The target is a bacterial SpoVG family protein.

Target sequence: MKDAIISEIQIVPIKPKDGLVGFVSFVLNGWFYLGSIGIYTRLDGNYRLTYPTKDSRNIFYPINREISDAIEKQVIIKFEEVTKPYDRHYKVDSR

Starting nanobody, numbered sequentially: DVQLVESGGGLVHPGGSLRLSCAASGRTSGLRFMGWFRQAPGKDREFVAAIRWKYDIPYYADSVQGRFTISRDNDKNSVYLQMNSLKPEDTAVYYCAAARRASRYFPPEQFDYWGRGTQVTVSS

Predicted structure:
């Protein structure tokens, strides 16, 4: 199994506001703790990460598409694990 | 404008395996999820598994977790359900379904397109 480049992923879910559903922090490759990353839903139900900004400029962000996708995939998996209790109504019979 | 065709159903003994396929054709570029529901006689249609198009993230009903594996082939717009360790309670008509909007709740109403279904029978 290929390990992710991030570890110690921590999700802070919030009540949805304008598409924002939570924040994430993690350790990048054992080198840096990175936090204050927003998690948004899109209208099609997919997720997007928003990296922190100051004065309309990103403070940090991935510059490699493959790394960006790998981070986003791992964050989505963890986010859905953390919020899984809200998904337990997913039964045809319980409709 | 999207057509889903299932195949691979059949009769198998308990403990056996089957692999279902679902081929999508038509206007498939906007699909976000494809997956499988099943319906046993006298019961409501229930979620089995789905795969999110972005990153191929799989989702499973608790009743099939660890026994079934969903996967897809991007080149053929096809989704597969590998069913291992089959039990009599898995007997049902299996329906392929697809959605243009992602919802991790997977109610049948969120799926825009459905196949005709393929029978799976697990019997001694």

All structures and binding changes here are computed, and none has been confirmed by measurement.

## Candidate 1

Binder Phe106, in CDR3, changes to Leu. Its ring lies against target Tyr90, to which its backbone hydrogen-bonds. With leucine included, the binder is predicted to track the parent (the best design so far) closely, and the parent is kept. Leu106 makes no lasting contact, the pose shifts, and binder Arg101 loses its hydrogen bond to target Leu43. The Tyr90 contact appears dispensable.

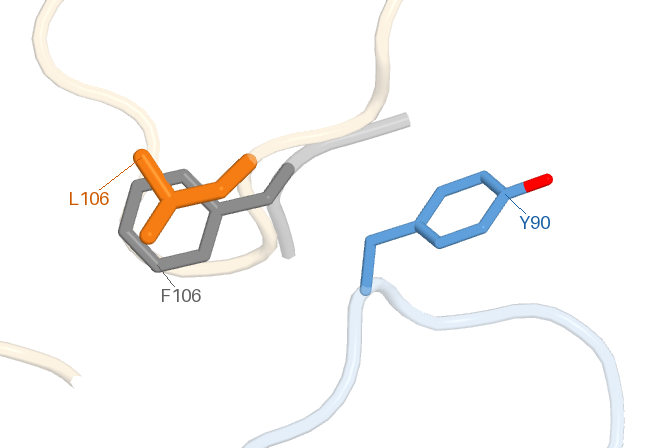
Phe106 to Leu near Tyr90, with the old side chain gray, the new one orange and target residues blue. Dashes in these pictures mark polar contacts in a single prediction; the text counts only contacts that most of the models share.

## Candidate 2

Arg52 in CDR2 becomes Tyr. The arginine hydrogen-bonds to the target's Gly45 backbone and Asn46, and forms a salt bridge with Glu80. With this mutation, the modelled complex seems far more loosely bound, so the parent stays. No reliable pose emerges. A neutral ring probably cannot replace a charged group that links a target strand to a helix.

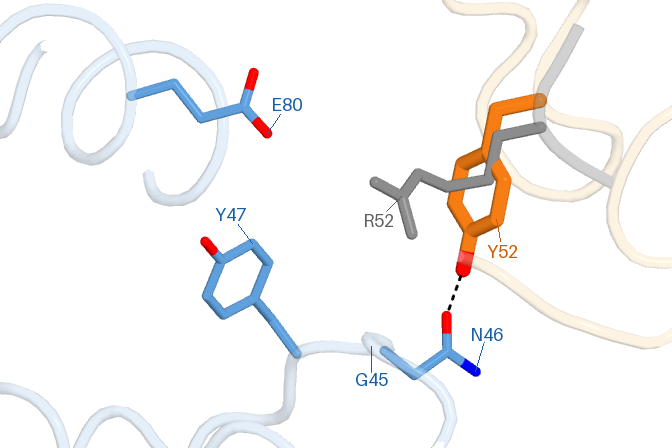
Arg52 to Tyr beside target Gly45, Asn46, Tyr47 and Glu80.

## Candidate 3

Arg101, which reaches from CDR3 to hydrogen-bond with the target's Leu43 backbone, becomes Pro. Swapped into the parent, the change severely impairs predicted binding and is dropped. The binder's placement is uncertain. Proline restricts the backbone and may distort neighboring Ala102, which forms a main-chain hydrogen bond with target Asp44.

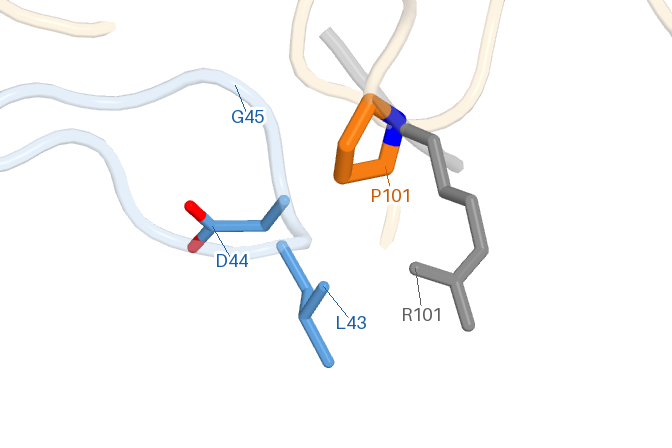
Arg101 to Pro beside target Leu43, Asp44 and Gly45.

## Candidate 4

This candidate combines Tyr59 to Trp in CDR2 with Arg104 to Pro in CDR3. Both original residues rest against target Glu80. Tyr59 also hydrogen-bonds to it, while Arg104 hydrogen-bonds to target Thr83 and pairs with Asp87. With both included, the binder is expected to underperform the parent badly, and neither is kept. The complex has no dependable geometry. Both mutations remove polar groups facing an acidic surface, but their effects cannot be separated.

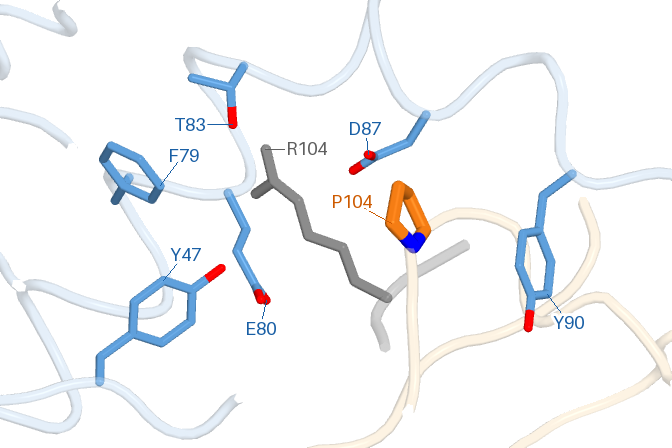
Arg104 to Pro, overlaid on the parent's pose near target Glu80, Thr83 and Asp87.

## Candidate 5

Arg52 to Tyr returns, alongside Ala102 to Tyr in CDR3. Arg52 links target Gly45, Asn46 and Glu80, while Ala102 sits against Gly45 and bonds to the Asp44 backbone. With the pair, the computed complex seems much more loosely bound, and the parent stands. No clear binding mode appears. Tyr52 alone already gives a large drop, so this says little about position 102.

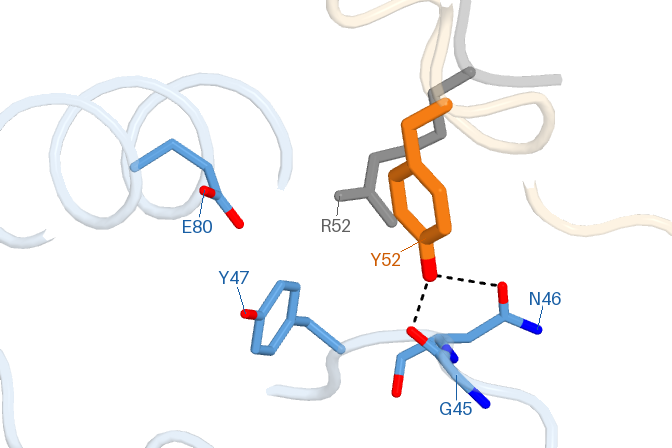
Arg52 to Tyr near target Gly45, Asn46 and Glu80.

## Candidate 6

Arg32 in CDR1, which lies against target Asp44 in a salt bridge, becomes Tyr. In the parent, this change impairs predicted binding and is not retained. The pose is too uncertain to read, but losing the positive charge opposite this acidic loop residue is a likely cause.

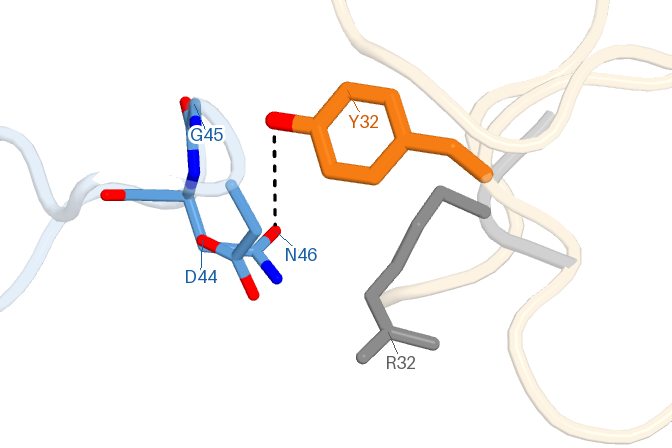
Arg32 to Tyr beside target Asp44, Gly45 and Asn46.

## Candidate 7

Tyr55 to Trp in CDR2 accompanies Glu109 to Asp in CDR3. Tyr55 lies along a target helix, touching Asp69, Glu72, Lys73 and Ile76. It hydrogen-bonds to both acids and, through its backbone, to Lys73. Glu109 has no stable contact. Carrying both mutations, the binder is predicted to fall far short of the parent, which remains. No trustworthy pose results. Tryptophan's bulk and missing hydroxyl are plausible causes, though Asp109 may contribute.

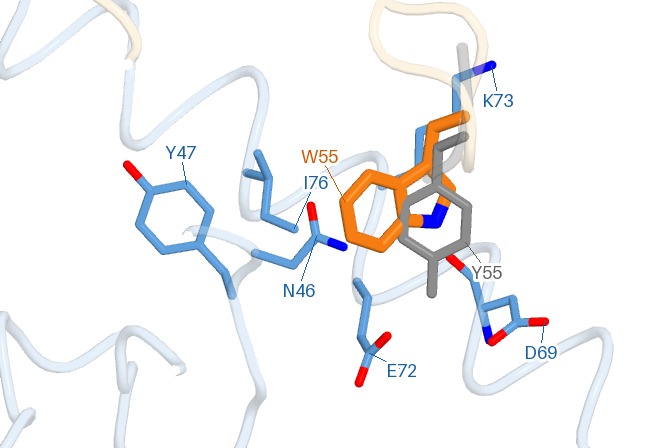
Tyr55 to Trp near target Asp69, Glu72, Lys73 and Ile76.

## Candidate 8

Binder Arg104, which contacts target Glu80, Thr83 and Asp87, becomes Ile. With isoleucine, the modelled complex seems more loosely bound, and the mutation is discarded. Its contacts cannot be assigned. A short hydrocarbon side chain presumably suits this polar patch less well than a long hydrogen-bond donor.

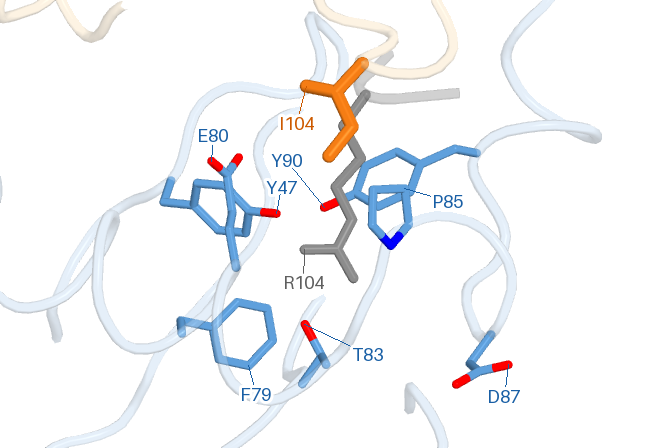
Arg104 to Ile near target Glu80, Thr83 and Asp87.

## Candidate 9

Binder Tyr55 becomes Ala, removing the ring and hydroxyl that meet the target helix from Asp69 to Ile76. Introduced into the parent, the change sharply reduces predicted binding and is left behind. The binder finds no well-defined position. Together with the tryptophan candidate, this suggests that the site favors tyrosine's particular shape and hydroxyl.

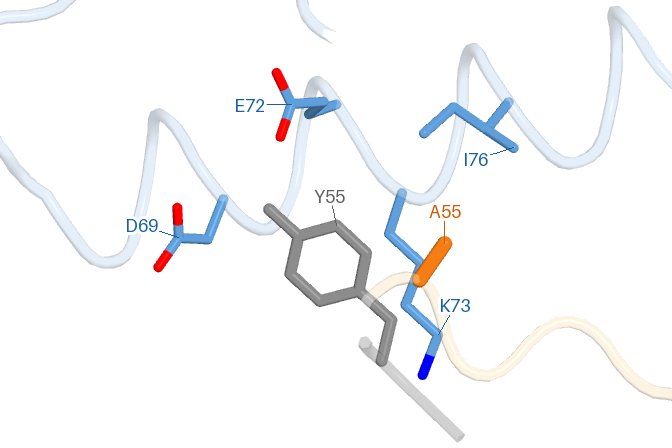
Tyr55 to Ala beside target Asp69, Glu72, Lys73 and Ile76.

## Candidate 10

Gln110, a CDR3 residue with no persistent target contact, becomes Arg. With arginine included, the binder is predicted to outbind the parent, and this candidate becomes the new parent. Arg110 also stays clear of the target, so contacts do not explain the gain. Long-range attraction to the acidic site is one possibility.

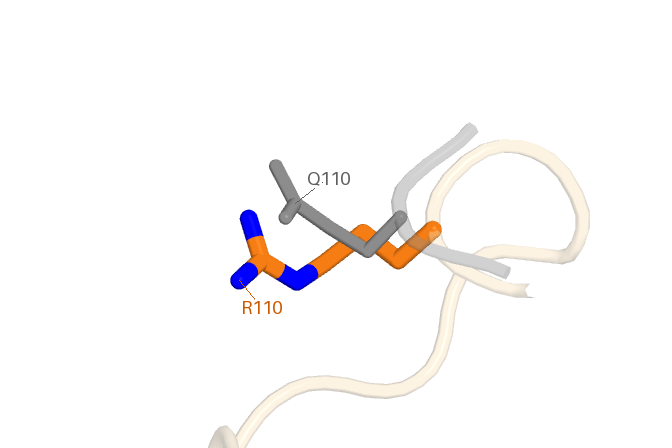
Gln110 to Arg, with no target residue close enough to draw.

## Candidate 11

Ile57 in CDR2 becomes Arg. In the current parent it nestles against the target's helical Ile76 and Ile77. With this mutation, the computed complex seems far more loosely bound, so Ile57 stays. No credible pose is available. A long, charged side chain probably fits poorly against two hydrocarbon residues, especially with target Lys73 nearby.

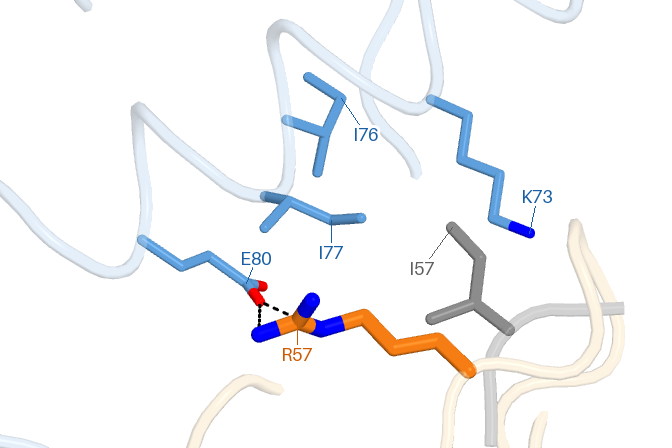
Ile57 to Arg near target Lys73, Ile76, Ile77 and Glu80.

## Candidate 12

Arg32 to Tyr is repeated with Arg110 present, again replacing the salt-bridge partner of target Asp44. Swapped into this parent, it impairs predicted binding and is set aside. Tyr32 hydrogen-bonds to Asp44 and touches Asn46, but the pose moves. Binder Ile57 gains contact with target Lys73, while binder Arg52, Lys54 and Arg101 lose contacts with target Gly45, Asn46 and Leu43, respectively. A neutral hydrogen bond apparently does not substitute for the charge pair.

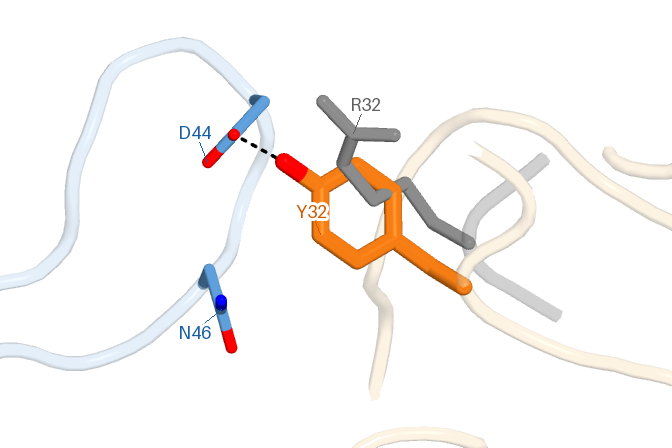
Arg32 to Tyr beside target Asp44 and Asn46.

## Candidate 13

Binder Arg52 becomes Ala. Besides bonding to target Gly45, Asn46 and Glu80, the arginine now leans on Tyr47. With alanine there, the binder is expected to underperform the parent by a wide margin, and Arg52 is retained. The pose is unresolved. Since small and large neutral replacements both fare badly, arginine's charge and hydrogen bonds probably matter more than bulk.

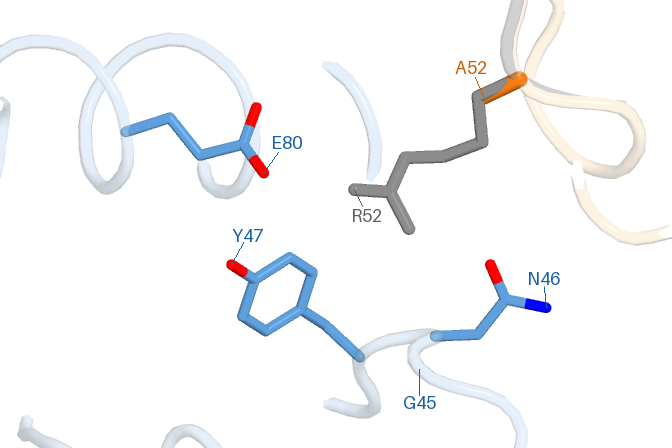
Arg52 to Ala, overlaid on the parent's pose near target Gly45, Asn46, Tyr47 and Glu80.

## Candidate 14

Binder Arg101, which bonds to the target's Leu43 backbone and now also lies against Asp44, becomes Ser. With serine, the modelled complex seems more loosely bound, and the parent is unchanged. Ser101 only grazes Asp44. The pose shifts, costing binder Arg52 its bond to target Gly45 and binder Lys54 its contact with target Asn46. Serine may be too small to brace this loop.

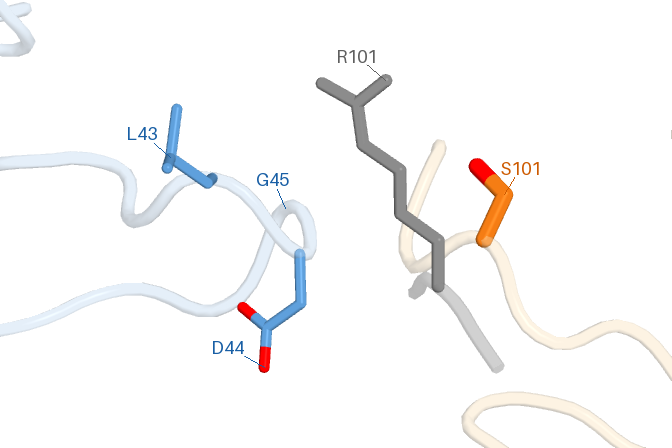
Arg101 to Ser beside target Leu43, Asp44 and Gly45.

## Candidate 15

Trp53 to Phe in CDR2 is paired with Arg101 to Ile in CDR3. Trp53 has no regular target contact, while Arg101 meets target Leu43 and Asp44. Swapped into the parent, the pair boosts predicted binding, and both are carried forward. Phe53 remains out of contact. Ile101 rests against Asp44 without the Leu43 hydrogen bond, suggesting that enough bulk can serve here without charge. Neither mutation can be credited alone.

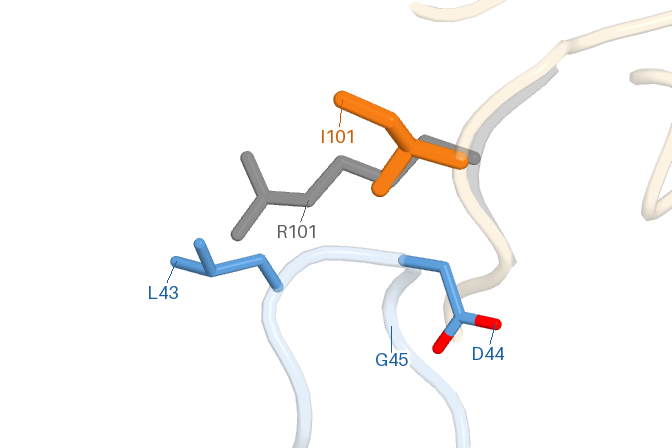
Arg101 to Ile beside target Leu43, Asp44 and Gly45.

## Candidate 16

Phe33 in CDR1, which has no sustained target contact, becomes Met. With methionine included, the binder is predicted to outbind the parent, and the mutation is kept. Met33 does not engage the target either, leaving the gain unexplained by contacts. It might subtly reposition neighboring Arg32.

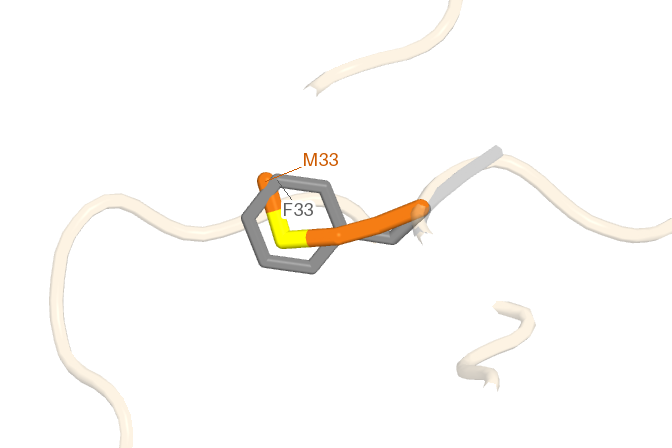
Phe33 to Met, with no target residue near enough to show.

## Final design

Candidate 16 is the best overall, carrying Phe33 to Met, Trp53 to Phe, Arg101 to Ile and Gln110 to Arg. It is predicted to bind far better than the starting nanobody, with moderate confidence in the modelled interface.

Final sequence: DVQLVESGGGLVHPGGSLRLSCAASGRTSGLRMMGWFRQAPGKDREFVAAIRFKYDIPYYADSVQGRFTISRDNDKNSVYLQMNSLKPEDTAVYYCAAARIASRYFPPERFDYWGRGTQVTVSS

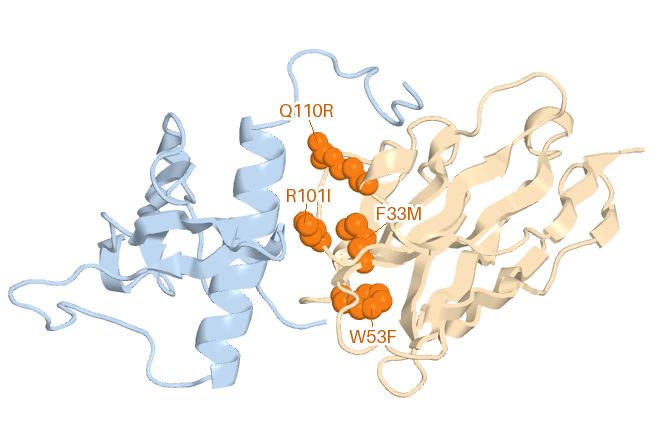
The whole final complex, with the target pale blue, the binder pale orange and side chains that differ from the start as orange spheres.

## What this target wants

The predictions favor positive charges and hydrogen-bond donors facing the target's acidic residues. On the binder, that means Arg32 opposite Asp44, Arg52 linking Gly45 and Asn46 to Glu80, and Tyr55 along the helix at Asp69, Glu72, Lys73 and Ile76. Arg104 is favored beside target Glu80 and Thr83, although its Asp87 salt bridge is absent from the final model. Binder Lys54 pairs with target Glu72, Tyr59 hydrogen-bonds to Glu80, and Ala102 bonds to the Asp44 backbone, but none of these three is tested alone.

Binder position 101 appears to need enough side chain to lean on target Asp44, with arginine or isoleucine serving. Position 57 favors isoleucine over arginine, even though it makes no steady contact in the final model. The target's Tyr90 seems optional, and every predicted gain includes a mutation outside direct contact.

The predictions disfavor neutral replacements for binder Arg32, Arg52 and Arg104, removal of the Tyr55 ring, a charged arginine at 57, and proline or serine at 101.